How does a binder grip a site where a helix ends, turns through a loop and runs into a strand? Charged side chains, rings and exposed backbone lie close together there, and each calls for different chemistry. The target is a winged helix-turn-helix domain-containing protein from an unclassified Sulfuricurvum, and the binder is a nanobody. All structures and outcomes here are computed, with nothing measured at the bench.

Target: MTPTTKRTGMVQTVLEWLKSGREITALEAARMWDELNLRNKISILRADGWPIHSREEKHNGKVFKVYFLDGCKNA

Starting nanobody: QVQLQESGGGLVQAGGSLRLSCAASGSISAIQGSGWYRQAPGKQRELVAVIPKTWTYYADSVKGRFTISRDNAKNTVYLQMDSLRPEDTAVYYCNASQRGGTYRFYWGQGTQVTVSS

In silico complex, binder last:
Amino acid sequence: MTPTTKRTGMVQTVLEWLKSGREITALEAARMWDELNLRNKISILRADGWPIHSREEKHNGKVFKVYFLDGCKNA
Amino acid sequence: QVQLQESGGGLVQAGGSLRLSCAASGSISAIQGSGWYRQAPGKQRELVAVIPKTWTYYADSVKGRFTISRDNAKNTVYLQMDSLRPEDTAVYYCNASQRGGTYRFYWGQGTQVTVSS
Repeated sequence: MTPTTKRTGMVQTVLEWLKSGREITALEAARMWDELNLRNKISILRADGWPIHSREEKHNGKVFKVYFLDGCKNA
Repeated sequence: QVQLQESGGGLVQAGGSLRLSCAASGSISAIQGSGWYRQAPGKQRELVAVIPKTWTYYADSVKGRFTISRDNAKNTVYLQMDSLRPEDTAVYYCNASQRGGTYRFYWGQGTQVTVSS
């Protein structure tokens, strides 16, 4: 079966990370992969149909998004 | 808005089969992906299967036993569950994702699947 869109590089890296049950933030993507535009990669995956959820977390007065596939509670 | 209605759950002996249905209504033209999640008591809700358009995804725990499919004429997504095990016992939720000005998810109310040993 041919995928709808060939995903290579960082988009695929993000997808495989999320498929393993892990979460990801922009800070983590920058630190682990030098990826400075996680939001764009999430948008590509969402457009392809992956049900990537997000929640906001607050640390030291700053709000950031956490993205995930699994572990969604109370939609 | 999109409304999702699950059906087809029930009690089944291990090794048996069930087919779940998820009928979609409302503003369904903007739906990009559909799928099934499940939640067992005391566990987090987990993704089971996804079917947006031409591809499918299955969690490792159900590969080879579950099949997701879509009947576009009925706006219905199915989950065929074969070789059921007691650990498949859960409330199964249909889900649809929608892109627009705001990325949104829609959920059904859930249908109970109970697999007895």

Numbering is sequential along each chain, not by an antibody scheme. Each step mutates the incumbent, the best nanobody so far.

## Step 1: P52

P52, in CDR2, rests against target G49. Does P52->L improve predicted binding over the incumbent?

No, predicted binding declines sharply, and no reliable complex emerges. Target glycine allows a close approach, so there is probably little room for a projecting leucine.

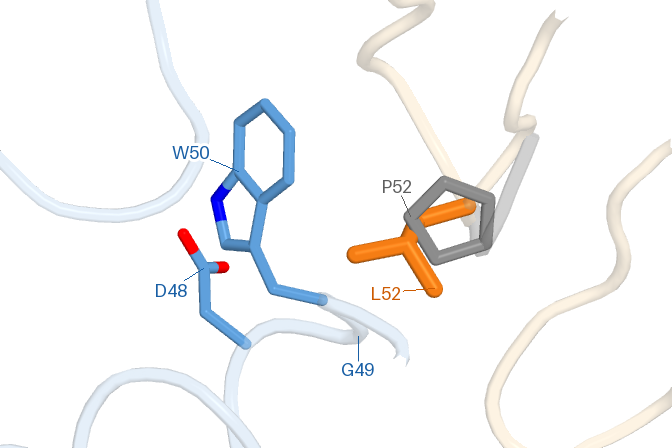
P52->L overlaid on the earlier pose near target D48, G49 and W50, with the old side chain gray, the new one orange and target residues blue. The close-ups each come from a single predicted structure, whose polar contacts are dashed; the text goes by what most predictions agree on, which may be fewer bonds.

## Step 2: Q32, N95, Y103

Q32 grazes target R46 and A47, and N95 grazes target P51. Y103 lies against target R46 and hydrogen-bonds to the target's W50 backbone. Is a variant with Q32->N, N95->L and Y103->H worth synthesizing for tighter binding?

No, it is predicted to bind worse. Its placement is uncertain. Histidine may fall short of the backbone that tyrosine reaches, but any of the mutations could be responsible.

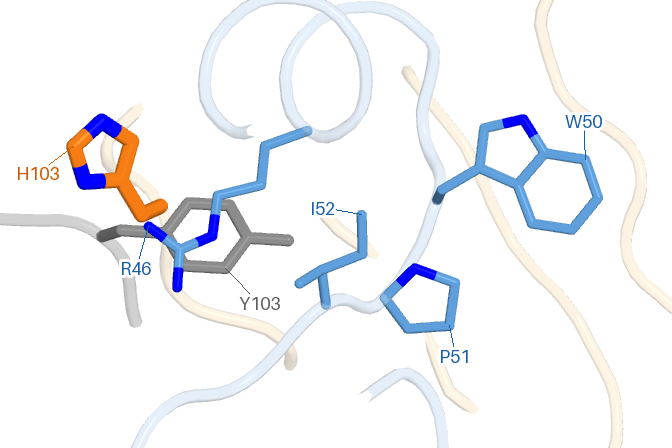
Y103->H near target R46, W50, P51 and I52.

## Step 3: F105

F105, in CDR3, covers target P51, I52 and H53. Is predicted binding lost with F105->M?

Yes, it declines steeply in the model, leaving no dependable pose. With these neighbours, flexible methionine may be unable to replace the ring's broad cover.

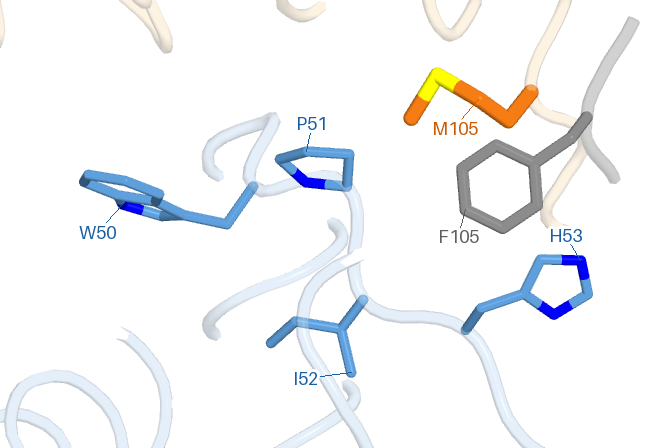
F105->M near target P51, I52 and H53.

## Step 4: P52, Y57, Y103

P52 meets target G49, Y57 meets target K19 and W50, and Y103 meets target R46 and W50. How does predicted affinity change with P52->R, Y57->L and Y103->M?

Predicted affinity falls a long way, and the binding geometry is unresolved. Crowding at position 52 and the removal of aromatic rings are both plausible causes.

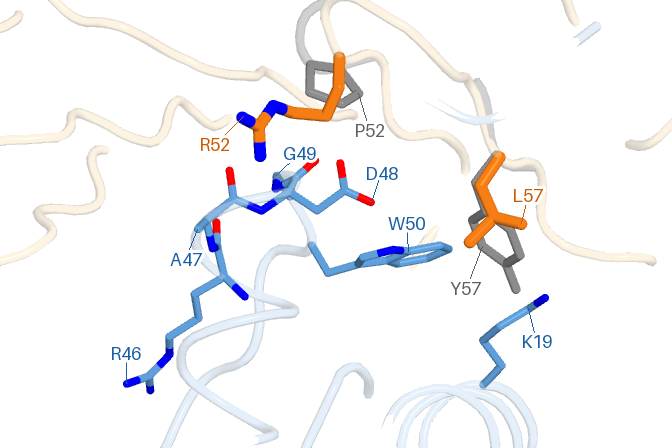
P52->R and Y57->L overlaid on the earlier pose near target K19, G49 and W50.

## Step 5: Q32, W55, R99, F105

W55 hydrogen-bonds to target D48 and lies along target D48 to W50. Q32 brushes the target helix, R99 has no lasting contact, and F105 covers target P51 to H53. Do Q32->S, W55->F, R99->G and F105->L make a stronger or a weaker predicted binder?

A weaker one, by prediction, with no trustworthy pose. Trimming the aromatic side chains may cost packing, though this step cannot apportion blame.

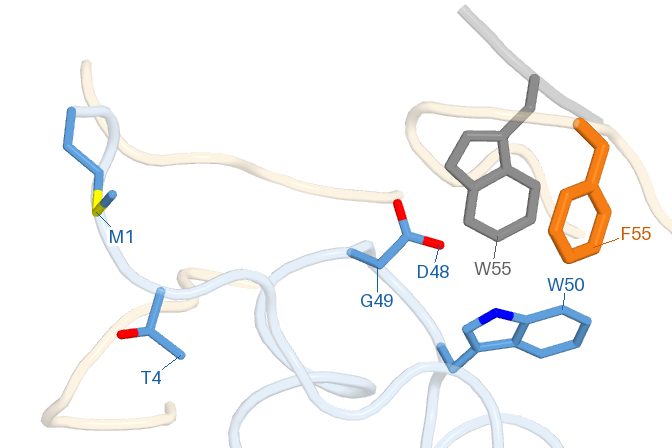
W55->F near target D48, G49 and W50.

## Step 6: Q98

Q98, in CDR3, makes no persistent target contact. Does Q98->H sacrifice predicted binding strength?

No, predicted strength improves, and the mutation is kept. H98 also stays clear of the target. Y103 gains a hydrogen bond to the target's I52 backbone, while framework Q44 and R45 release target G71. The effect may be indirect, through loop shape, since no contact of H98 explains it.

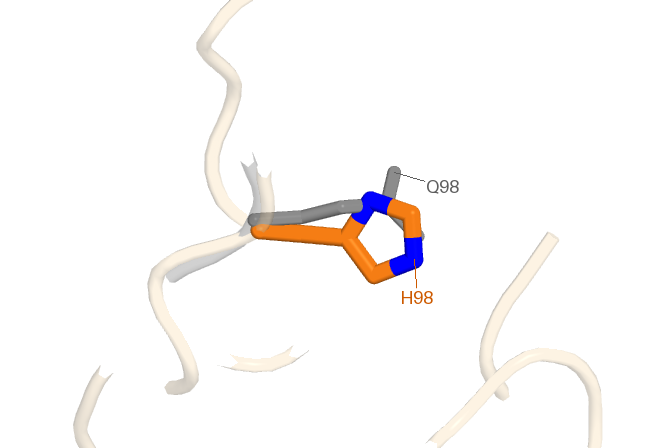
Q98->H, with no target residue near enough to draw.

## Step 7: Y103

Y103 now leans on target R46 and hydrogen-bonds to the target backbone at W50 and I52. Does Y103->W improve predicted binding over the incumbent?

No, predicted binding declines greatly, without a credible complex. Tryptophan lacks the hydroxyl and needs more room, which this incumbent may not offer.

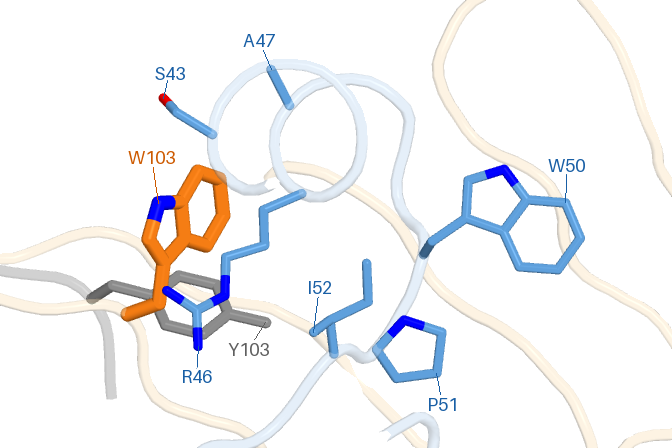
Y103->W near target R46, W50 and I52.

## Step 8: Y103 again

Y103 still holds target R46 and the nearby backbone. Is Y103->L worth synthesizing for tighter binding?

No, it is expected to bind far worse, and it cannot be placed reliably. Leucine offers neither a side-chain hydrogen bond nor an aromatic face for arginine, which suggests that hydrophobicity alone is insufficient.

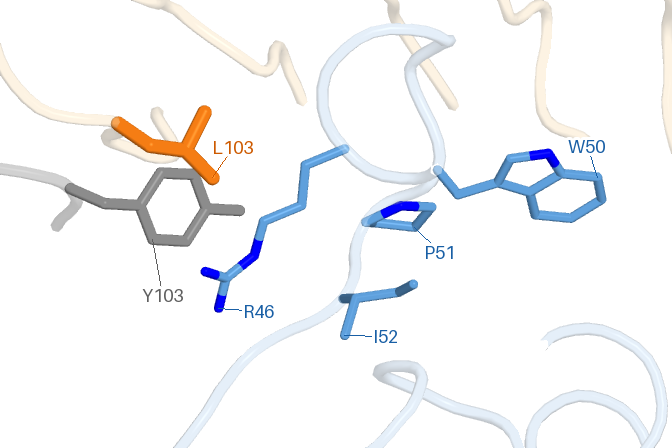
Y103->L near target R46, W50 and I52.

## Step 9: W55

In this incumbent, W55 of CDR2 sits against target W50. Is predicted binding lost with W55->F?

No, it is roughly preserved in the model, and the incumbent stays. F55 touches target D48 and W50, so a smaller hydrophobic ring seems adequate.

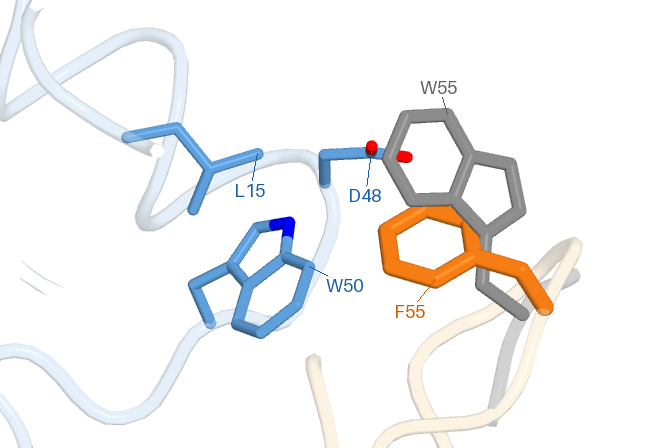
W55->F near target L15, D48 and W50.

## Step 10: F105

F105 still spans target P51, I52 and H53. What does F105->L do to predicted affinity?

Predicted affinity falls sharply, and no clear pose remains. Like methionine, leucine may leave this stretch poorly covered when no neighbour fills in.

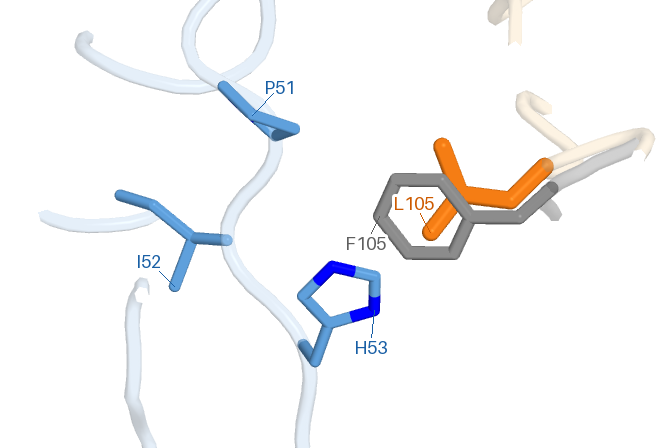
F105->L overlaid on the earlier pose near target P51, I52 and H53.

## Step 11: P52, W55, Y57, Y103

P52 touches target G49, W55 and Y57 share target W50, and Y57 also reaches target K19. Y103 holds target R46 and the adjacent backbone. Do P52->G, W55->F, Y57->F and Y103->W give a stronger or a weaker predicted binder?

A stronger one, as computed, and it becomes the incumbent. G52 skims target D48 and G49, F55 covers target D48 to W50, and F57 retains target K19 and W50. W103 presses on target R46 and A47 without tyrosine's hydrogen bonds. Framework Y37 gains a hydrogen bond to the target's L69 backbone, and R45 reaches target A75.

Y103->W fares badly alone, so context matters. Perhaps a slimmer CDR2 lets the nanobody settle in a way that accommodates tryptophan.

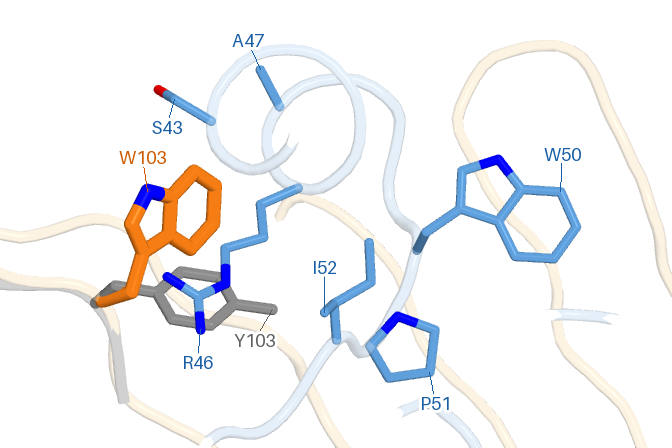
Y103->W near target S43, R46 and A47.

## Step 12: G33, F55, W103

G33, in CDR1, grazes target G49. F55 covers target D48 to W50, and W103 meets target R46 and A47. Do G33->D, F55->L and W103->Y sacrifice predicted strength?

Yes, much predicted strength is sacrificed, along with any reliable pose. Aspartate may bury a charge against the target loop, leucine removes a ring, and tyrosine may no longer suit its surroundings. These effects cannot be separated.

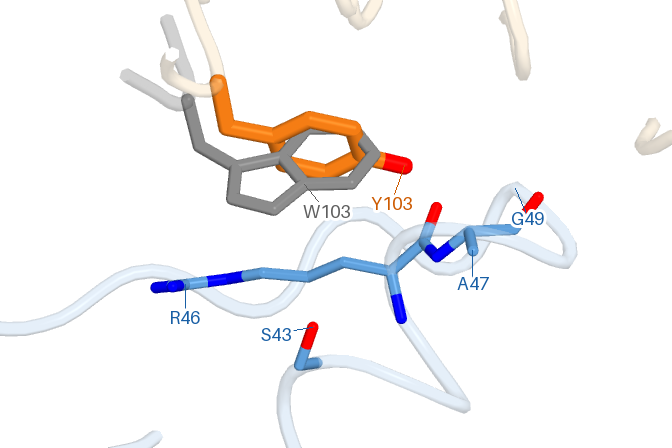
W103->Y overlaid on the earlier pose near target R46, A47 and G49.

## Step 13: F105

F105 continues to cover target P51, I52 and H53. Does F105->T improve predicted binding over the incumbent?

Yes, predicted binding improves, and the mutation carries forward. T105 touches only target H53, while W103 leaves target A47 and spreads over target P51, I52 and H53. Small threonine apparently makes room for tryptophan to take over the ring's job. The methionine and leucine variants have Y103, which may be unable to do so.

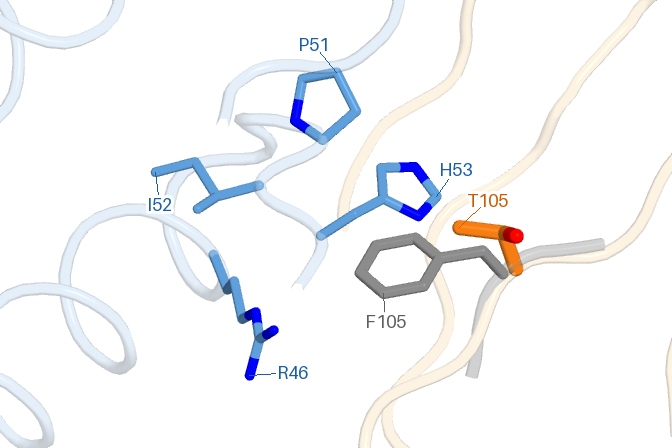
F105->T near target P51, I52 and H53.

## Step 14: S34, T54, S97

S34 and T54 lack stable target contacts, and S97 lightly touches target G49 and P51. Is a variant with S34->T, T54->G and S97->A worth synthesizing for tighter binding?

Yes, the prediction says it likely is, and it becomes the incumbent. A97 nestles against target P51, T34 brushes target G49, and G54 stays clear. Q44, V50 and K53 gain packing against target K73, W50 and D48 respectively, while F55 releases target G49 and W103 releases target H53. Alanine plausibly suits proline's nonpolar ring better than serine does, but credit belongs to the set.

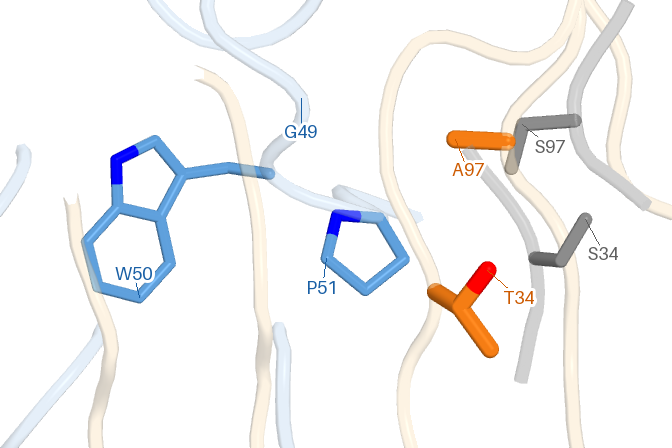
S97->A and S34->T near target G49, W50 and P51.

## Step 15: F55

F55 rests on target D48 and W50. Is predicted binding lost with F55->H?

Yes, modelled binding declines severely, with no settled complex. Tryptophan and phenylalanine both serve here, so histidine is probably too small or too polar.

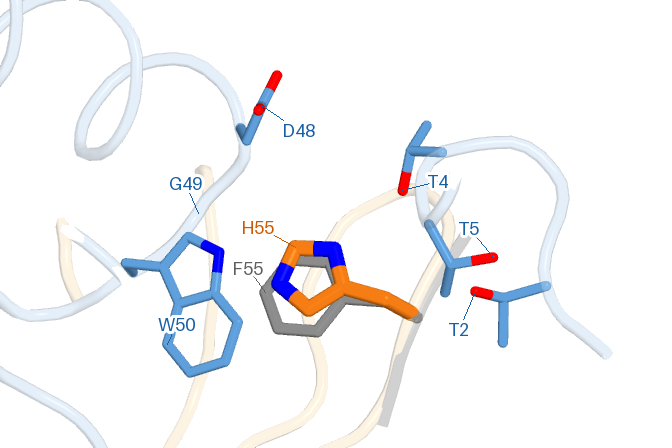
F55->H overlaid on the earlier pose near target D48, G49 and W50.

## Step 16: G54, T56, F57, N95

G54 and T56 make no lasting contacts, F57 meets target K19 and W50, and N95 hydrogen-bonds to target H53. How does predicted affinity respond to G54->F, T56->G, F57->Y and N95->Y?

Predicted affinity falls steeply, so the incumbent stays. Y57 keeps the same partners, but Y95 trades the hydrogen bond for contact with target P51, which Y37 now touches too. Q44 and R45 shift from target K73 and C72 to target G71, and L47 loses its packing against target D70. Bulk at position 95 may displace the framework, although the CDR2 mutations could also contribute.

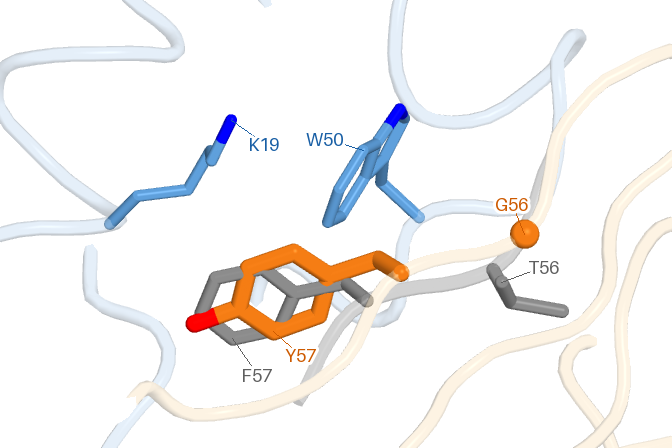
F57->Y and T56->G near target K19 and W50.

## What the target asks for

The best design comes from step 14 and is predicted to bind far better than the start. It carries S34->T, P52->G, T54->G, W55->F, Y57->F, S97->A, Q98->H, Y103->W and F105->T.

Final nanobody: QVQLQESGGGLVQAGGSLRLSCAASGSISAIQGTGWYRQAPGKQRELVAVIGKGFTFYADSVKGRFTISRDNAKNTVYLQMDSLRPEDTAVYYCNAAHRGGTWRTYWGQGTQVTVSS

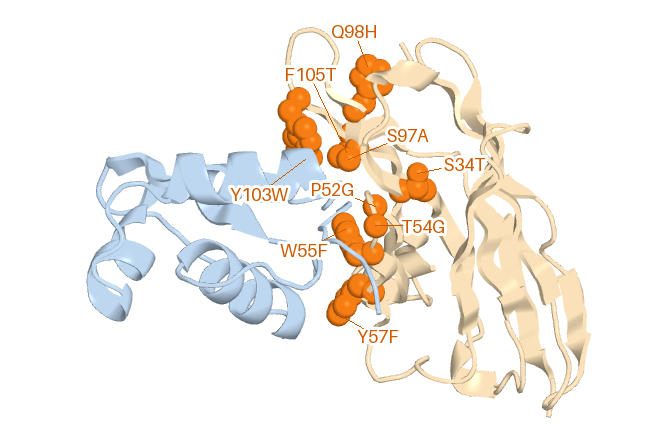
The final complex, with the target pale blue, the nanobody pale orange and mutated side chains as orange spheres.

The predictions favor hydrophobic rings at binder positions 55 and 57 around target W50, and a large aromatic at 103 against target R46. Target P51 and I52 appear to need aromatic cover, from F105 or from W103 paired with small T105, and A97 adds nonpolar contact. Polar groups complete the modelled interface: binder Y37 and N95 hydrogen-bond to target H53, while the binder backbone at R45, L47 and K53 engages target C72, D70 and D48. Framework W107 lies against target H53 and C72.

The predictions disfavor bulk at binder position 52, histidine at 55, leucine at 103, and removing the ring at 105 without a neighbour to replace it. They favor judging positions together, since a side chain that loses alone can belong to a better combination.